# A nanobody against an Rrf2 family transcriptional regulator

Target, an Rrf2 family regulator from Gammaproteobacteria: MQLSLYTDYSLRVLLFLGSNPGRRVTMTEIAERYGISKEHLRKVVHLLAQLDIIETFRGKNGGFVLKQSPAEINIGQLVAVTEPRAPVIDCDTQPCILTAACSLKAMLGRAEKAFYDALSEYTLADLLKHKPMQTILRVSSA

Starting nanobody: EVQLVESGGGVVQPGGSLRLSCVASRIDLSLYSIAWYRQTPGNQRDWLATILPKGRTHYADSVKGRFTVSRDNAKNTVYLQMNSLRPEDTALYYCRDFLTTYWGQGTLVTVSS

Predicted starting complex, target first:
Amino acid sequence: MQLSLYTDYSLRVLLFLGSNPGRRVTMTEIAERYGISKEHLRKVVHLLAQLDIIETFRGKNGGFVLKQSPAEINIGQLVAVTEPRAPVIDCDTQPCILTAACSLKAMLGRAEKAFYDALSEYTLADLLKHKPMQTILRVSSA
Amino acid sequence: EVQLVESGGGVVQPGGSLRLSCVASRIDLSLYSIAWYRQTPGNQRDWLATILPKGRTHYADSVKGRFTVSRDNAKNTVYLQMNSLRPEDTALYYCRDFLTTYWGQGTLVTVSS
Repeated sequence: MQLSLYTDYSLRVLLFLGSNPGRRVTMTEIAERYGISKEHLRKVVHLLAQLDIIETFRGKNGGFVLKQSPAEINIGQLVAVTEPRAPVIDCDTQPCILTAACSLKAMLGRAEKAFYDALSEYTLADLLKHKPMQTILRVSSA
Repeated sequence: EVQLVESGGGVVQPGGSLRLSCVASRIDLSLYSIAWYRQTPGNQRDWLATILPKGRTHYADSVKGRFTVSRDNAKNTVYLQMNSLRPEDTALYYCRDFLTTYWGQGTLVTVSS
């Protein structure tokens, strides 16, 4: 199973910002550090700004900062917003008495819920406790 | 249409205690991370504490050891227990989930001698 690029990049942006608290960070810095496209980052930054998770600054000295505390950003709830959602199976071709199709849909629904429930027990702050990751992502202020 | 309502504020002497409540009428709060904030005039809102769906908690250093966030799922309520209150705790207090972009009215806490 693989998360969408939109979800992956959203999490990477948040990890980068959390590792550089209080510093205005640019799309160029993030794109260079991760080796990813600025075009994909623009969609992510737009969403995070709409959700009031980041504050953006325009102009030559522009960039963005984390506006919320990492401890209030729930990972499961964020992933639920950034991941596309579609039905796992389609039961429309069979009568409602098809127990096997209902059992499969129910089982897969429980697995999907368990995935999001597990992620919902983490905040960005929990992820940022990993010091080797912070060292890799921290940008020199000099 | 979802609305979180803060209550329980009041006037208290230094060293005193208050318990704030965060109630919703149209969503099940037990499914959400809920956080408490405070704001003094002319300043941005400060995050204080978060409680996750299964009850894990995080606290800002400024309130750790004095404030406790908890939830009562039967009442669809999240609480902030504030002990050992100081004059600098005087503020409007708010609750919110991090994806909500609006704020309620808040509940005023005044700590004065």

The site is largely helix and loop. Target N74 and Q77 sit in the middle, with L51, I53 and V81 to one side and the stretch from E121 to D126 to the other. Numbering is sequential along each chain, without an antibody scheme.

All structures and outcomes here are computed rather than measured. Each design is compared with the baseline, the best so far. Mutated residues belong to the binder, and the partners they touch belong to the target.

## The three CDR loops

What does Y32->D/F98->G do? Y32 in CDR1 grazes Q77, while F98 in CDR3 lies against I53, Q68, E72, I73, N74, Q77 and L78.

Result: Predicted binding is far weaker, with no reliable pose. Losing the broadly engaged ring is a likely cause, though the new aspartate may contribute.

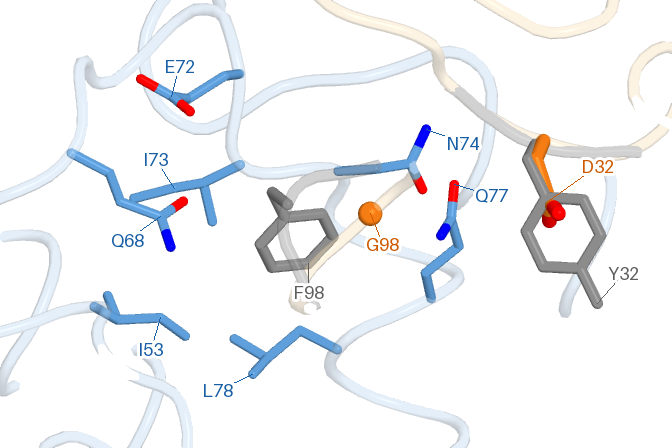
F98->G and Y32->D laid onto the baseline's pose near target I53, E72 and Q77, with old side chains gray, new ones orange and target residues blue. Only one of the repeated predictions is pictured each time, with dashes for its possible hydrogen bonds; the text follows the consensus of the predictions, so the two can differ.

How about L52->S/L99->H? L52 in CDR2 rests on E121, Y122 and T123, and L99 in CDR3 on L51, Q77 and V81.

Result: The design ranks far worse and cannot be placed confidently. Both mutations put polar groups where leucine probably supplies useful nonpolar packing.

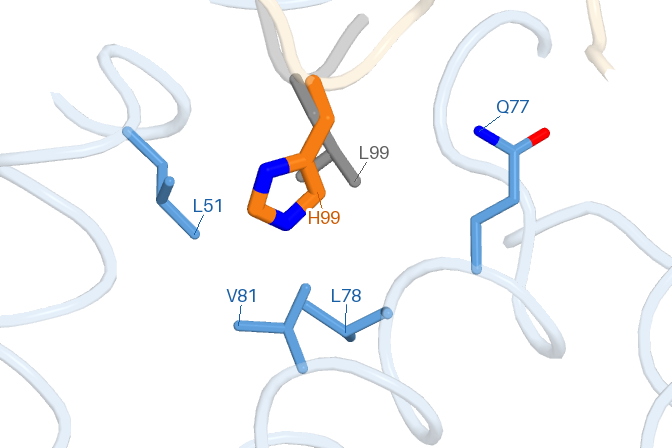
L99->H laid onto the baseline's pose beside target L51, Q77 and V81.

What follows from P53->K? This CDR2 proline only brushes N74, S120 and E121.

Result: Predicted binding is reduced. The lysine forms a salt bridge with D117 and meets S120, but binder S33 loses its hydrogen bond to N74. The new charge pair apparently does not repay that disturbance.

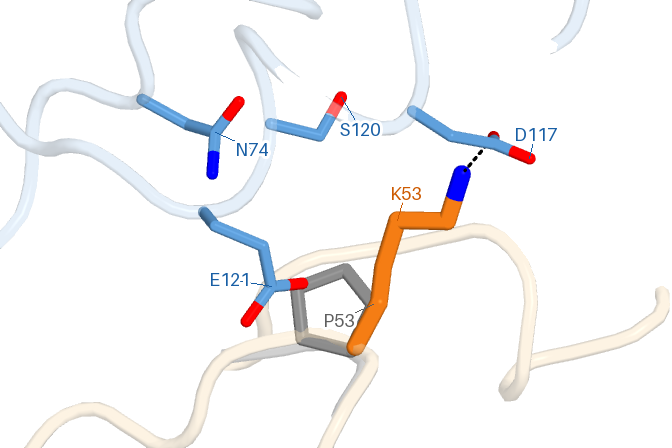
P53->K with target N74, D117 and S120.

And K54->G/H58->Y, both in CDR2? K54 leans on E121 and hydrogen-bonds to it through its backbone. H58 touches A71 and hydrogen-bonds to T123.

Result: It comes out behind in the prediction. Y58 contacts A71 and T123 and hydrogen-bonds to D126, and binder R96 gains a salt bridge with target D52. G54 has no lasting contact, a loss that may outweigh those gains.

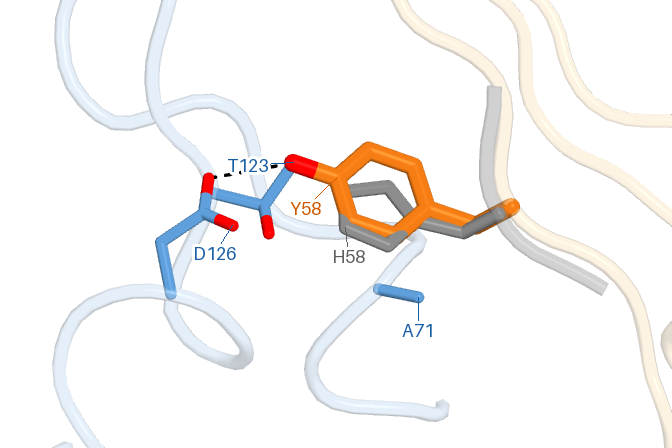
H58->Y with target A71, T123 and D126.

What happens with S33->G/P53->S? S33 in CDR1 sits against N74 and hydrogen-bonds to it, while its backbone bonds to Q77. P53 makes only glancing contacts.

Result: Predicted binding is much weaker, and the pose is uncertain. Removing the hydroxyl and loosening two loops could both contribute.

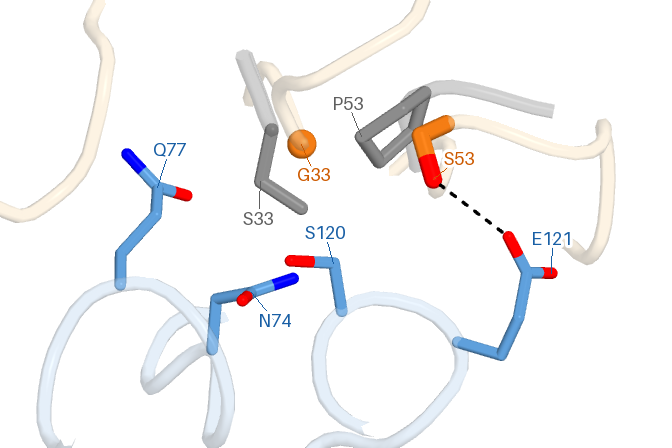
S33->G and P53->S near target N74, Q77 and E121.

How does S33->Q/T101->V fare? S33 engages N74 and Q77, and T101 in CDR3 skims Q50 and L51.

Result: It ranks worse. Q33 bonds to N74 and the E72 backbone, but the Q77 bond goes, as does binder K54's backbone bond to E121. V101 only skims L51 and D52. The longer glutamine may shift how the nanobody sits.

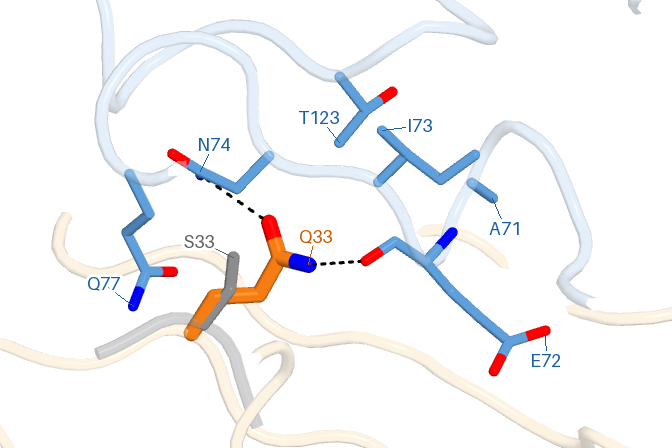
S33->Q with target E72, N74 and Q77.

What about L31->R/H58->Y? L31 in CDR1 lightly touches Q77, and H58 contacts A71 and T123.

Result: Predicted binding is stronger, and this becomes the baseline. Y58 again reaches D126, its hydroxyl suiting the carboxylate, while R31 still only grazes Q77. Binder L52 loses contact with Y122, and binder R56 its bond to the E121 backbone. Tyrosine's reach is a plausible explanation, but neither mutation is tested alone.

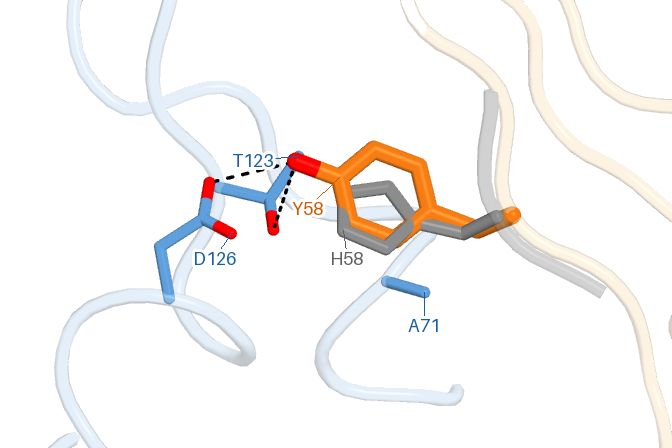
H58->Y beside target A71, T123 and D126.

## CDR2 and its neighbours

What does L52->V/R56->L do? L52 rests on E121 and T123. R56 forms a salt bridge with D126, close to the like-charged K129.

Result: It is predicted to bind far more weakly. V52 and L56 make only faint contacts, although binder P53 now meets S120. Shorter reach at 52 and the lost salt bridge probably both cost something.

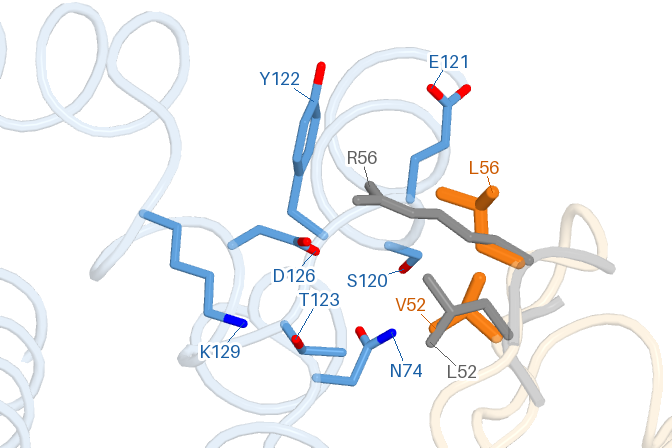
L52->V and R56->L with target E121, T123 and D126.

And P53->Q/T100->K? P53 brushes N74 and S120, while T100 in CDR3 has no consistent partner.

Result: The design comes out ahead in the prediction, and both mutations carry forward. Q53 hydrogen-bonds to N74 and Q77, K100 finds no partner, and binder L99 gains contact with V81. An amide can both donate and accept hydrogen bonds, so glutamine plausibly suits these target amides, though the pairing leaves the credit uncertain.

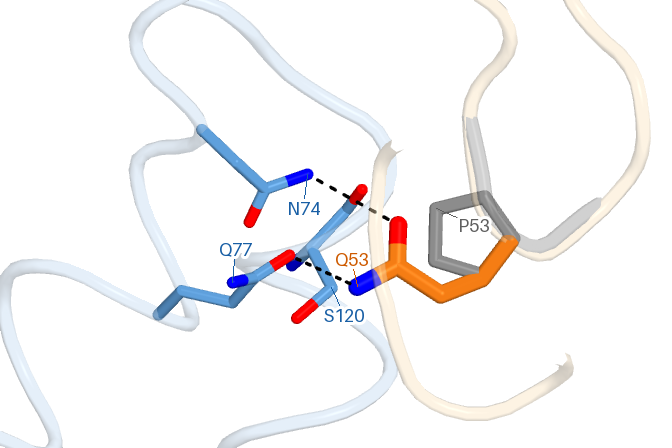
P53->Q with target N74, Q77 and S120.

What follows from L52->R/Y58->T? L52 lies against E121 and T123, and Y58 spans A71, T123 and D126.

Result: It ranks far worse, with no dependable pose. Arginine may fit poorly despite the acidic neighbours, and threonine is probably too short to reach D126.

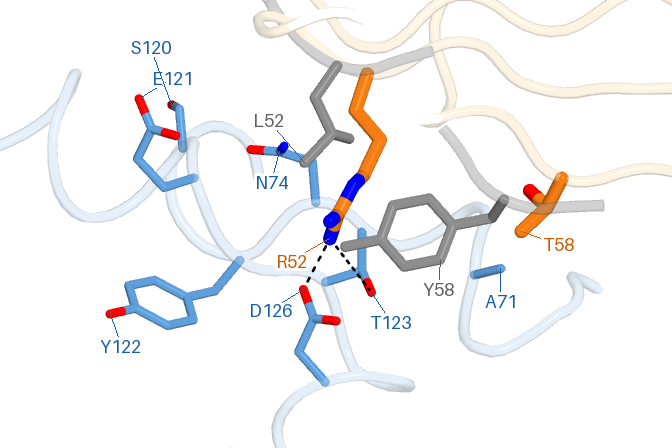
L52->R and Y58->T near target E121, T123 and D126.

## Around CDR3

How does F98->I fare? The ring covers a patch that includes I53, E72, N74 and L78, and the residue's backbone bonds to Q68.

Result: Predicted binding is greatly reduced. Isoleucine retains only E72, I73 and N74, and binder Q53 loses its bond to Q77. This single mutation suggests that hydrophobicity is not enough, and that the ring's size and flat shape matter.

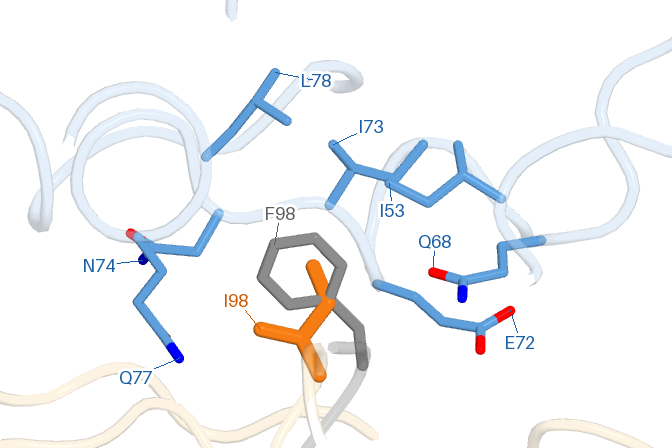
F98->I with target I53, E72, N74 and L78.

What about R56->S/L99->I? R56 pairs with D126, and L99 nestles against L51, Q77 and V81.

Result: It falls far behind in the prediction. I99 keeps the same partners, whereas S56 has none that persist. The missing salt bridge is the likelier cause, though isoleucine's different branching could matter.

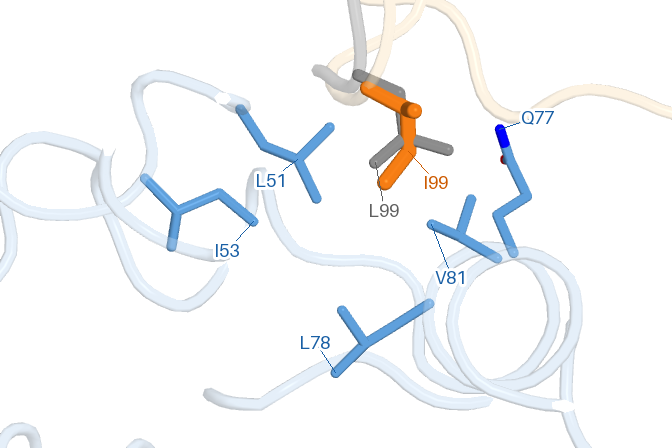
L99->I with target L51, Q77 and V81.

What happens with D97->P? This CDR3 aspartate hydrogen-bonds to Q77.

Result: Predicted binding is improved, giving a new baseline. P97 makes no stable contact itself. Elsewhere on the binder, Y32 settles against Q77, S33 regains its bond to N74, and R96 forms a salt bridge with target D52, while F98 gives up Q68 and L78. Proline restricts the backbone and may hold the loop in a more suitable shape.

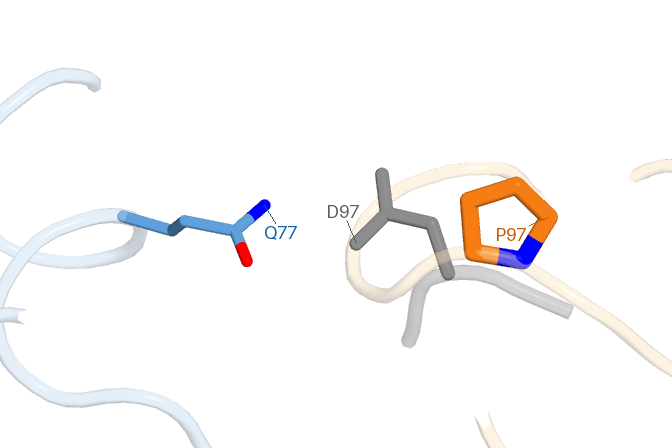
D97->P beside target Q77.

## CDR1 and the adjoining loops

What does Y32->V do? The tyrosine now lies against Q77.

Result: Predicted binding is essentially unchanged, and the baseline keeps tyrosine. Valine also meets Q77, although binder S33 loses its bond to N74 and binder F98 its backbone bond to Q77. The ring appears dispensable here.

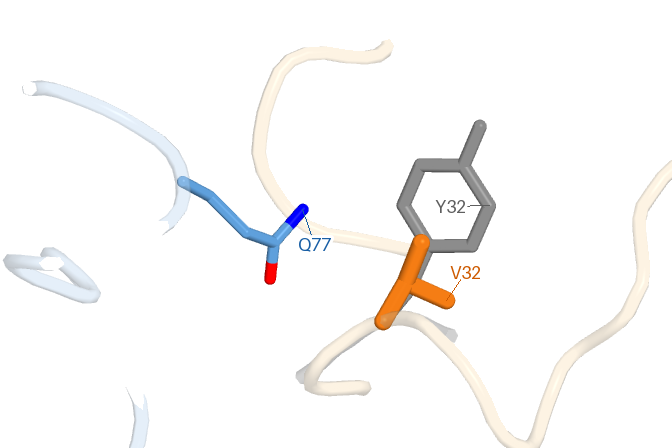
Y32->V beside target Q77.

And S33->G/R96->T? S33 bonds to N74 and Q77, and R96 in CDR3 pairs with D52.

Result: The design ranks far worse and yields no trustworthy pose. It removes a central hydroxyl and a charge pair together, so either loss could be responsible.

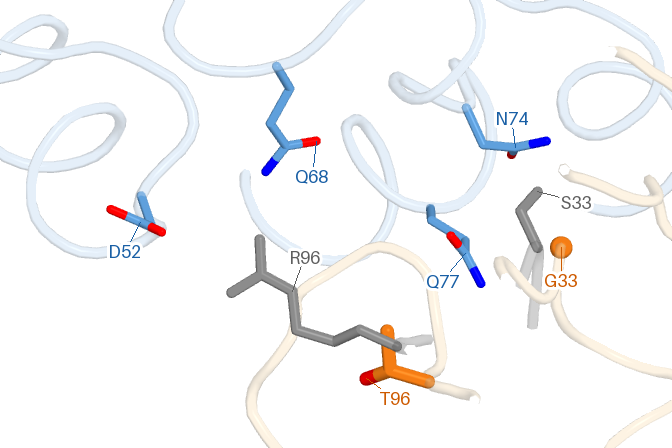
S33->G and R96->T near target D52, N74 and Q77.

How about S33->F alone? The serine sits against N74, hydrogen-bonding to it and to Q77.

Result: Predicted binding is far weaker, with no convincing placement. The ring probably crowds a tight polar spot. Together with the glycine and glutamine designs, this suggests a need for a small side chain that can hydrogen-bond.

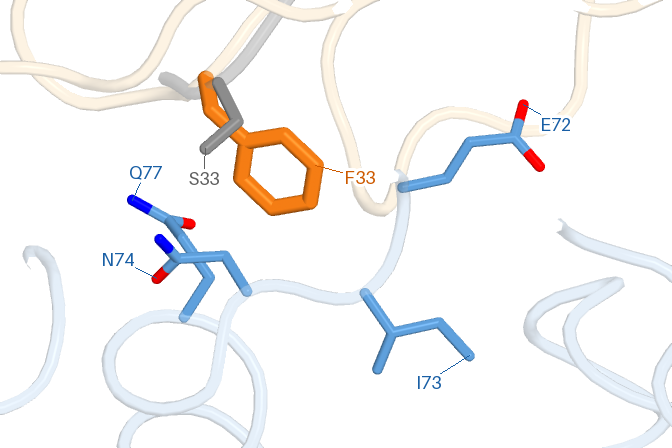
S33->F with target E72, N74 and Q77.

What follows from L52->K/Y58->W? L52 contacts E121 and T123, while Y58 lies along A71 and T123 and bonds to D126.

Result: It is predicted to bind much more weakly, and the pose is unresolved. Lysine adds charge at a packing position, and tryptophan adds bulk without tyrosine's hydroxyl. Either could spoil the fit.

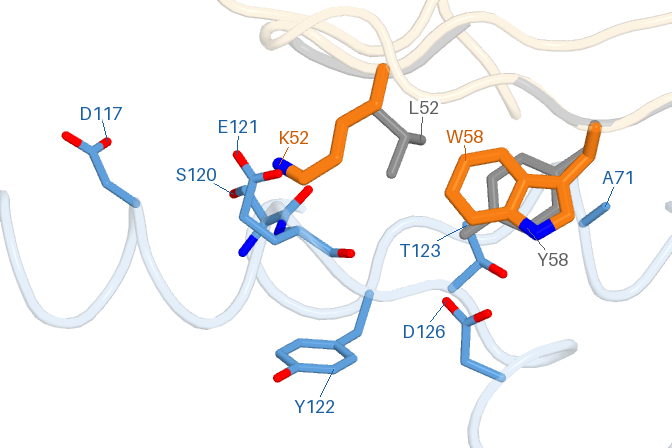
L52->K and Y58->W laid onto the baseline's pose near target E121, T123 and D126.

## The whole interface

The best design carries L31->R/P53->Q/H58->Y/D97->P/T100->K. It ranks far better than the start, and its predicted interface is confident.

Final nanobody: EVQLVESGGGVVQPGGSLRLSCVASRIDLSRYSIAWYRQTPGNQRDWLATILQKGRTYYADSVKGRFTVSRDNAKNTVYLQMNSLRPEDTALYYCRPFLKTYWGQGTLVTVSS

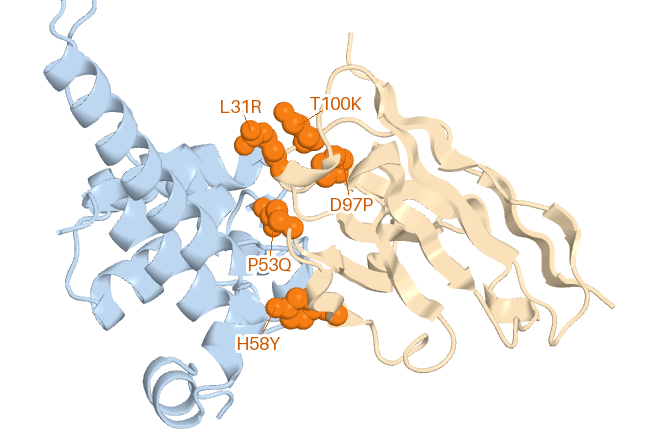
The final complex, with the target pale blue, the binder pale orange and side chains that differ from the start as orange spheres.

At the centre, the predictions favor small, polar binder S33 and the amide of Q53 facing target N74 and Q77. Beside them, they favor aromatic F98 over target I53 and E72, an aliphatic residue at 99 near target L51, and proline at 97, probably for loop shape.

Toward target E121 to D126, they favor binder L52 for packing, with R56 and Y58 both engaging D126. That evidence comes from paired mutations, as does support for binder K54 and for R96 opposite target D52. Framework Y37, W47 and CDR2's T50 contact target A71 or E72, but remain untested. Binder position 32 tolerates valine, and R31 and K100 have no clear role.

The predictions argue against glycine or bulk at binder position 33, losing the ring at 98, shortening or charging 52, and removing the arginine at 56. They also favor preserving the central hydrogen bonds over reaching outward for a new salt bridge.